Client: The target is a MerR family transcriptional regulator from Deinococcus, and the chain shown may be only one domain of it. MerR proteins are DNA-binding regulators of transcription. The binder is a nanobody.
Target sequence: MTGTSLQTAPDAGIYSIREVAQQLGVSAHTLRYYEREGLLSVPRADSLQRRYGAREVELLRFLLALRGTGMPIALMRRYMELAHAGESTVTERRALLTEHQRAVTAQISALQADLDAIGRKITLYDRMSGQSMQESRIKGVN
Starting nanobody sequence: QVQLQESGGGLVQPGGSLRLSCAASGTDLSKSESGWYRQAPGKERELVASIIPRGGPLYAESVEGRFTISRDNVKNTLYLQMNSLKPEDTAMYYCRDDGSDSWGQGTQVTVSS
Where does the nanobody sit, and how solid is the evidence?

Consultant: Its modelled site is mostly helical. The target's His29, Thr30, Tyr33, Tyr34 and Glu37 lie on helix, as do Leu64, Arg67, Gly68, Ile73, Ala74 and Arg77. Gly25, Val26, Ser27 and Pro72 are in loops. The surface therefore mixes aromatic rings, greasy patches and positive charge. Numbering runs sequentially along each chain, so it isn't a standard antibody scheme. Structures and outcomes alike are computed, not measured: each outcome reflects how a structure prediction model rates that variant's interface. Each change is made on the working design, meaning the best so far.

Client: Start with Asp98→Ser in CDR3. Does it hurt or help the nanobody's predicted binding to the target?

Consultant: It hurts, by a large predicted margin, and the working design stays as it was. Asp98 rests against the target's Ser27, and Ser98 still does. Elsewhere, the nanobody's Glu33 shifts its packing from Ser27 to Val26 of the target, and Leu58 picks up the target's Ile73. Those contacts don't explain so large a drop. Loss of the negative charge is one possible reason.

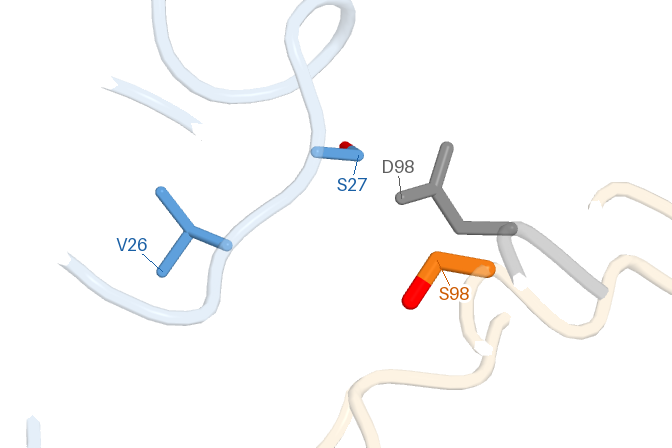
Asp98→Ser near the target's Val26 and Ser27, with the old side chain gray, the new one orange and target residues blue. In every panel, a dashed line is a polar contact in that particular model; the text goes by what most predictions agree on, which may be fewer bonds.

Client: Next is Ile51→Phe in CDR2. Does this variant gain or lose predicted affinity compared with the working design?

Consultant: It loses affinity, and the predicted loss is large, so Ile51 stays. Ile51 only grazes the target's Arg67. The model can't place Phe51 with confidence, so there are no new contacts to read. Phenylalanine is bulkier than isoleucine, and the spot may have no room for it.

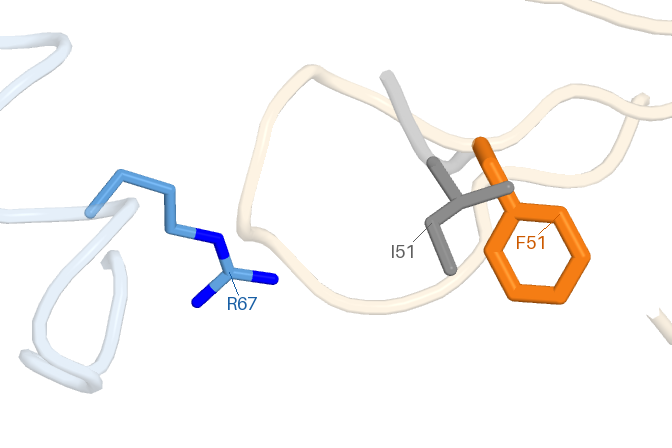
Ile51→Phe beside the target's Arg67.

Client: What about Ile52→Thr, one position along? Is it expected to increase the nanobody's affinity for the target?

Consultant: No; a decrease is expected, a clear one though not among the largest. The change isn't kept. Ile52 lightly touches the target's Gly25, Val26 and Arg67, and the smaller Thr52 keeps only the last two. The nanobody's Trp103 also loses its packing on the target's His29, and that lost aromatic contact may be the main cost.

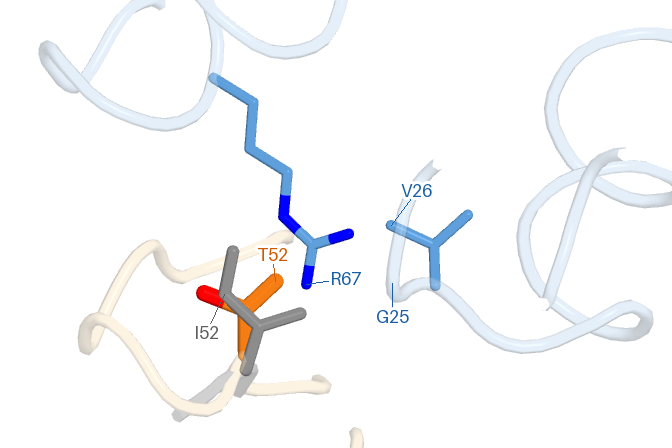
Ile52→Thr near the target's Gly25, Val26 and Arg67.

Client: Now Gly56→Ala, also in CDR2. Does it leave the predicted affinity intact?

Consultant: No, predicted affinity drops sharply, and Gly56 remains. Its backbone hydrogen-bonds to the target's Arg67. With Ala56 the model no longer settles on a reliable placement, so the fate of that bond is unclear. Alanine adds only a methyl group, and the contacts don't show why that should cost so much.

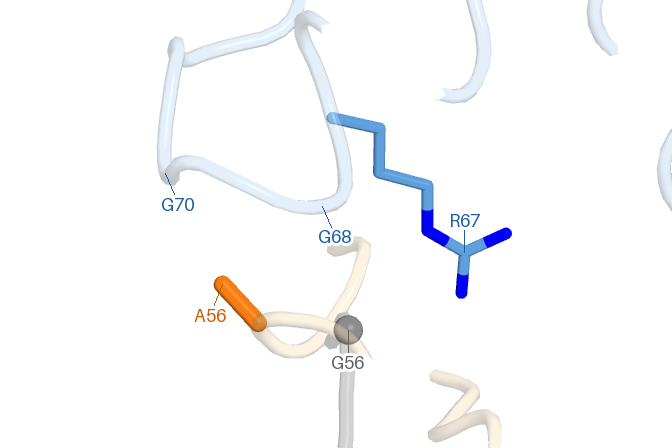
Gly56→Ala near the target's Arg67, Gly68 and Gly70.

Client: Back to CDR3 for Asp98→Leu. Does it hurt or help predicted binding?

Consultant: It hurts, again by a wide predicted margin, and Asp98 stays in the working design. Asp98 packs against the target's Ser27, while Leu98 has no trustworthy position. Leucine replaces a charged side chain with a greasy one beside a polar serine, which may suit the spot poorly. Like serine, it also removes the negative charge.

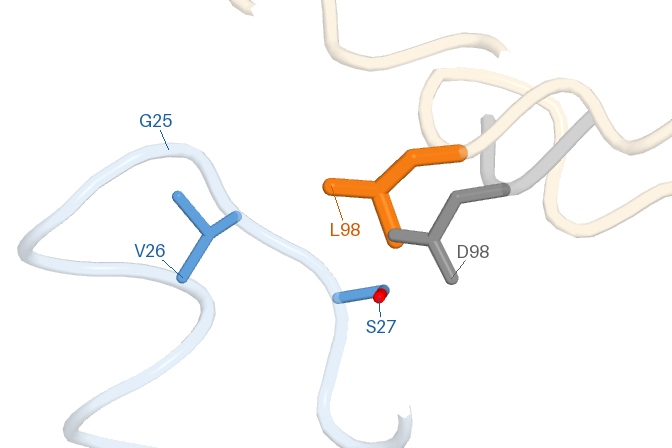
Asp98→Leu near the target's Gly25, Val26 and Ser27.

Client: The next trial pairs two CDR2 changes, Ile51→Pro and Pro57→Ser. Does the variant gain or lose affinity relative to the working design?

Consultant: It loses affinity, with a large drop predicted, so neither change is carried forward. Ile51 and Pro57 each touch the target's Arg67 only lightly, and neither replacement is placed with confidence. Proline restricts the backbone, which may disturb the loop, but the trial can't divide the blame between the two.

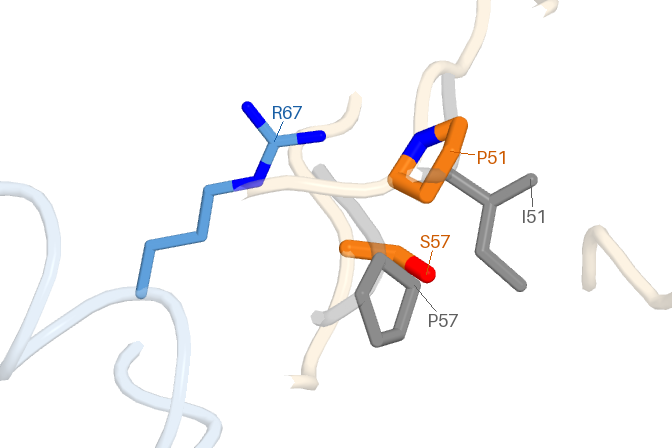
Ile51→Pro and Pro57→Ser near the target's Arg67, with the variant laid onto the earlier design's pose.

Client: Another pair: Gly56→Tyr in CDR2 with Arg96→Tyr in CDR3. Is an increase in affinity expected?

Consultant: Yes, a clear increase is expected, and both changes enter the working design. Tyr56 keeps the backbone hydrogen bond to the target's Arg67, and its side chain now packs on Arg67 and Gly68. The neighboring Pro57 gains its own backbone hydrogen bond to Arg67. Tyr96 covers the target's His29, as Arg96 did. Trading a positive charge for an aromatic ring beside His29 may help, but the two changes arrive together and neither can claim the credit.

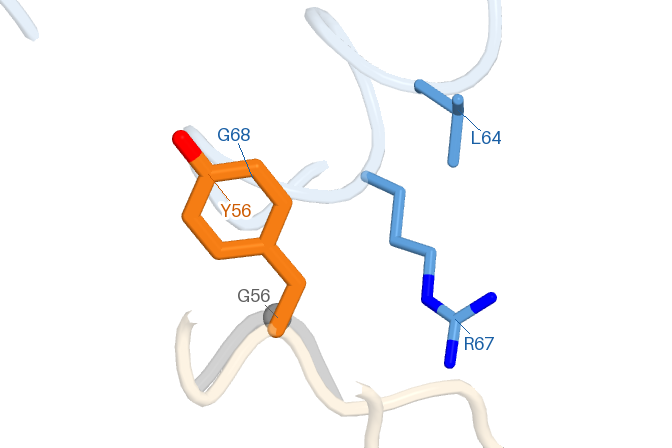
Gly56→Tyr near the target's Leu64, Arg67 and Gly68.

Client: On that new working design, take Leu58→Ser in CDR2. Does it leave the predicted affinity intact?

Consultant: No, affinity drops, and the predicted fall is large. Leu58 stays. It packs against the target's Tyr33, Tyr34 and Arg67, whereas Ser58 can't be placed reliably. Serine is small and polar, so it probably can't replace leucine's greasy surface against those two tyrosines.

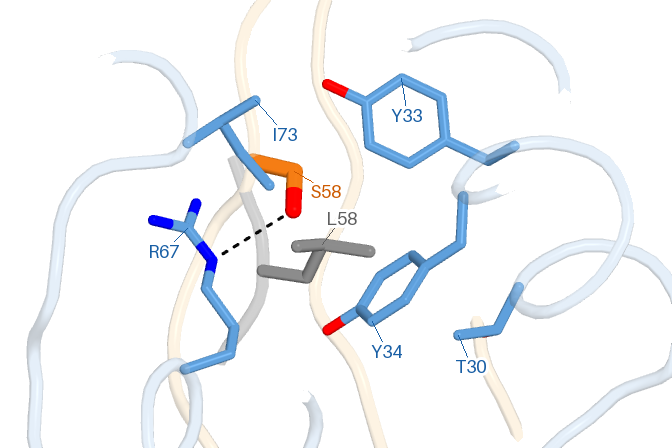
Leu58→Ser near the target's Thr30, Tyr33, Tyr34, Arg67 and Ile73.

Client: Then Ile51→Glu together with Tyr56→His, both in CDR2. Do they hurt or help predicted binding?

Consultant: They hurt, and badly by the model's estimate, so the working design is unchanged. Glu51 finds no lasting contact with the target, even though Arg67, which Ile51 grazes, carries the opposite charge. His56 loses both the backbone hydrogen bond and the packing on Arg67, and just brushes the target's Gly68. The nanobody's Ser50 also gives up its hydrogen bond to Arg67, while Leu58 gains packing on Ile73. The weakened hold on Arg67 may explain the drop, though not which change causes it.

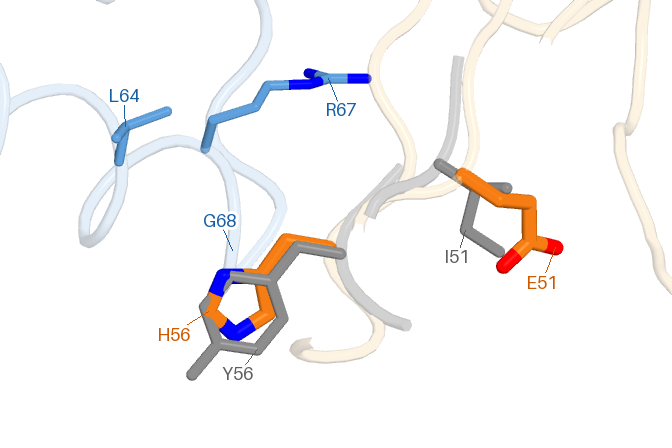
Ile51→Glu and Tyr56→His near the target's Leu64, Arg67 and Gly68.

Client: Now Tyr56→Ala alone. Does it gain or lose affinity compared with the working design?

Consultant: It gains affinity, a clear improvement by prediction, and Ala56 is carried forward. The ring's packing on the target's Arg67 and Gly68 goes, as does Pro57's backbone hydrogen bond. Ala56 keeps its own backbone bond to Arg67, and the side chain of the nanobody's Arg54 now hydrogen-bonds to the backbone of the target's Leu64. That new bond may help offset the losses. Alanine did poorly here earlier, but Arg96 was then in CDR3 where Tyr96 is now, so the surroundings seem to matter.

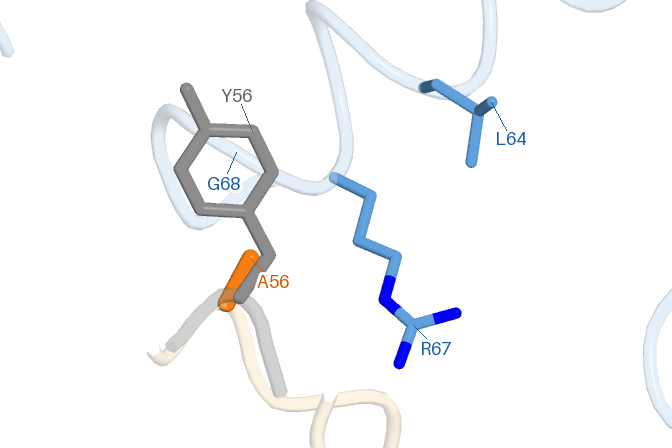
Tyr56→Ala near the target's Leu64, Arg67 and Gly68.

Client: With Ala56 and Tyr96 in place, try Ile52→Thr again. Is an increase in affinity expected?

Consultant: No; no real change is expected, so the working design keeps Ile52. Thr52 again gives up the light touch on the target's Gly25 and keeps those on Val26 and Arg67. The nanobody's Glu33 gains a salt bridge with Arg67 but loses its packing on Ser27, and Arg54 loses its bond to Leu64. These gains and losses may roughly cancel. This time Trp103 isn't seen to lose its hold on His29, which may be why the change costs less.

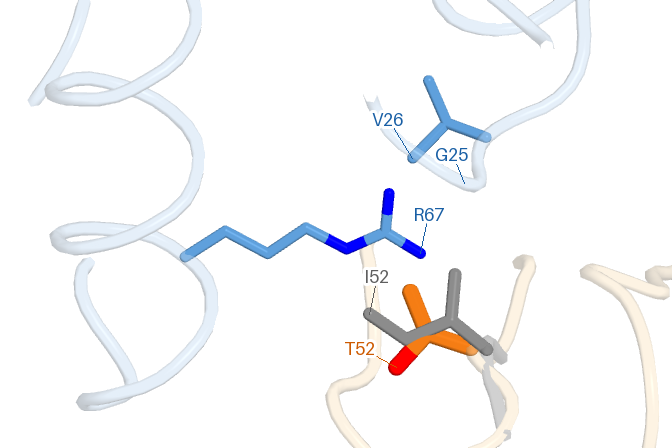
Ile52→Thr on the later working design, near the target's Gly25, Val26 and Arg67.

Client: Turn to CDR1, with Glu33→Thr, paired with Tyr59→Phe in CDR2. Is the predicted affinity left intact?

Consultant: No, affinity drops, with a large loss predicted, and both original residues stay. The nanobody's Glu33 packs on the target's Val26 and Ser27. Its side chain hydrogen-bonds to Ser27, including that residue's backbone, and to Thr30. Tyr59 only skims the target's Tyr33 and Ile73. Neither new residue gets a dependable position. Threonine is shorter and uncharged, so it may not replace glutamate's bonds, though Phe59 could share the blame.

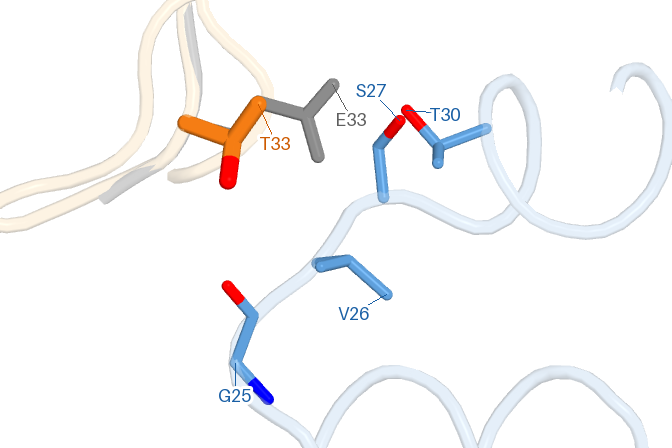
Glu33→Thr near the target's Gly25, Val26, Ser27 and Thr30, with the variant laid onto the earlier design's pose.

Client: And Glu33→Asn with Ala56→Ser? Do these hurt or help?

Consultant: They hurt, and the predicted damage is again large. The working design keeps Glu33, with its bonds to the target's Ser27 and Thr30, and Ala56, with its backbone bond to Arg67. The model is unsure where both Asn33 and Ser56 go. Asparagine is polar but shorter and uncharged, which may be part of the problem; the pairing leaves that open.

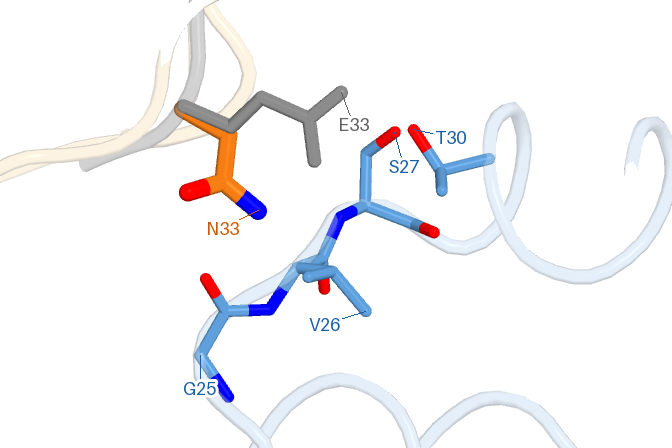
Glu33→Asn near the target's Gly25, Val26, Ser27 and Thr30, with the variant laid onto the earlier design's pose.

Client: What if the charge is kept: Glu33→Asp, with Ser34→Asn beside it in CDR1? Does the variant gain or lose affinity?

Consultant: It loses affinity, by a large predicted amount, and neither change is adopted. Ser34 has no steady contact with the target to lose, whereas Glu33 has its bonds to Ser27 and Thr30. Neither replacement is confidently positioned. Aspartate keeps the negative charge on a shorter side chain, so reach may matter as well as charge, unless Asn34 is responsible.

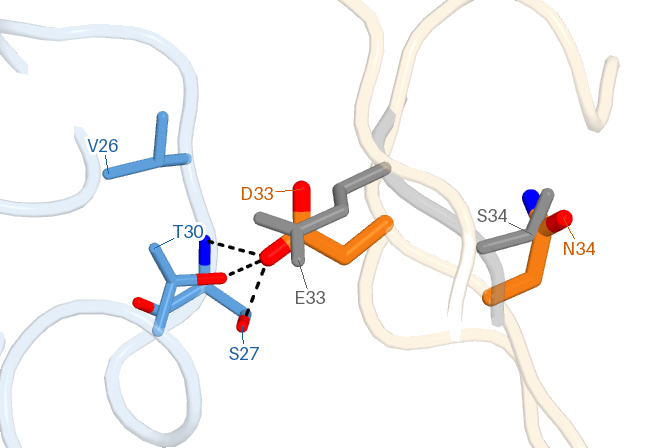
Glu33→Asp and Ser34→Asn near the target's Val26, Ser27 and Thr30.

Client: Now Glu33→Leu in CDR1 with Tyr96→Pro in CDR3. Is an increase in affinity expected?

Consultant: No; a decrease is expected, and a large one, so the working design stands. Leu33 and Pro96 both lack a clear placement. Leucine's side chain can't form the hydrogen bonds Glu33 makes to the target's Ser27 and Thr30, and proline has no aromatic ring to set against His29. Either loss could matter, and the trial doesn't separate them.

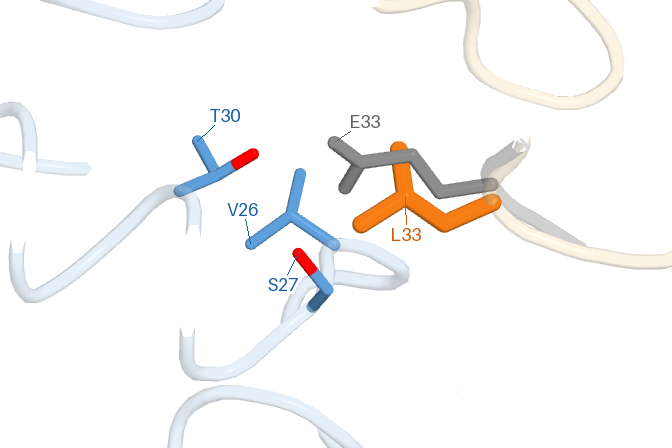
Glu33→Leu near the target's Val26, Ser27 and Thr30, with the variant laid onto the earlier design's pose.

Client: So which design is the overall best?

Consultant: The one with Ala56 and Tyr96 in place of the starting Gly56 and Arg96. It is predicted to bind better than the start, with moderate confidence in its interface.
Best nanobody sequence: QVQLQESGGGLVQPGGSLRLSCAASGTDLSKSESGWYRQAPGKERELVASIIPRGAPLYAESVEGRFTISRDNVKNTLYLQMNSLKPEDTAMYYCYDDGSDSWGQGTQVTVSS

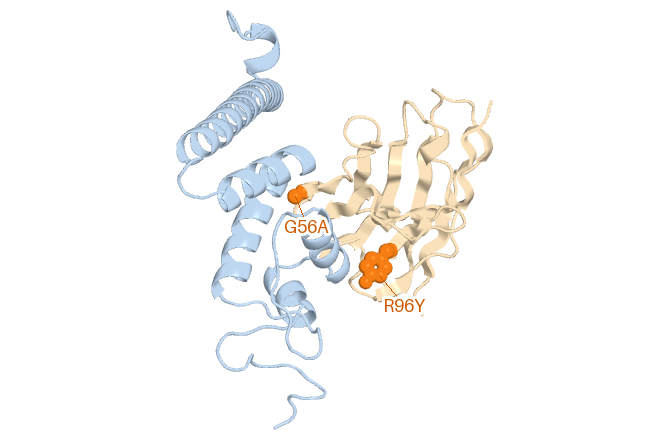
The whole final complex, with the target pale blue, the nanobody pale orange, and the side chains that differ from the start shown as orange spheres.

Client: What does this target want from a binder?

Consultant: The predictions favor a long, negatively charged glutamate at position 33, bonding to the target's Ser27 and Thr30. Every replacement there scores much worse, though always alongside a second change. They favor aspartate at 98, where serine and leucine each fail alone, and a greasy leucine at 58 against the target's Tyr33 and Tyr34.

Position 51 is best left as isoleucine: phenylalanine fails alone, and proline and glutamate fail in pairs. Position 52 is more forgiving, since threonine costs affinity in the start but not in the later design.

At 56, what counts may be the backbone bond to the target's Arg67 more than a large side chain. Alanine suits it with Tyr96 present, but not in the starting design. Tyr96 itself looks favorable against His29, although it was never tested apart from a change at 56 or 33.

Framework residues also carry contacts: Tyr37 and Trp103 on the target's His29, Leu47 on Tyr33, Glu64 on Pro72, and Glu61 in a salt bridge with Arg77. None of these was varied, so keeping them is the cautious choice. The things to avoid are a shortened or uncharged residue at 33, loss of the charge at 98, and a small polar residue at 58.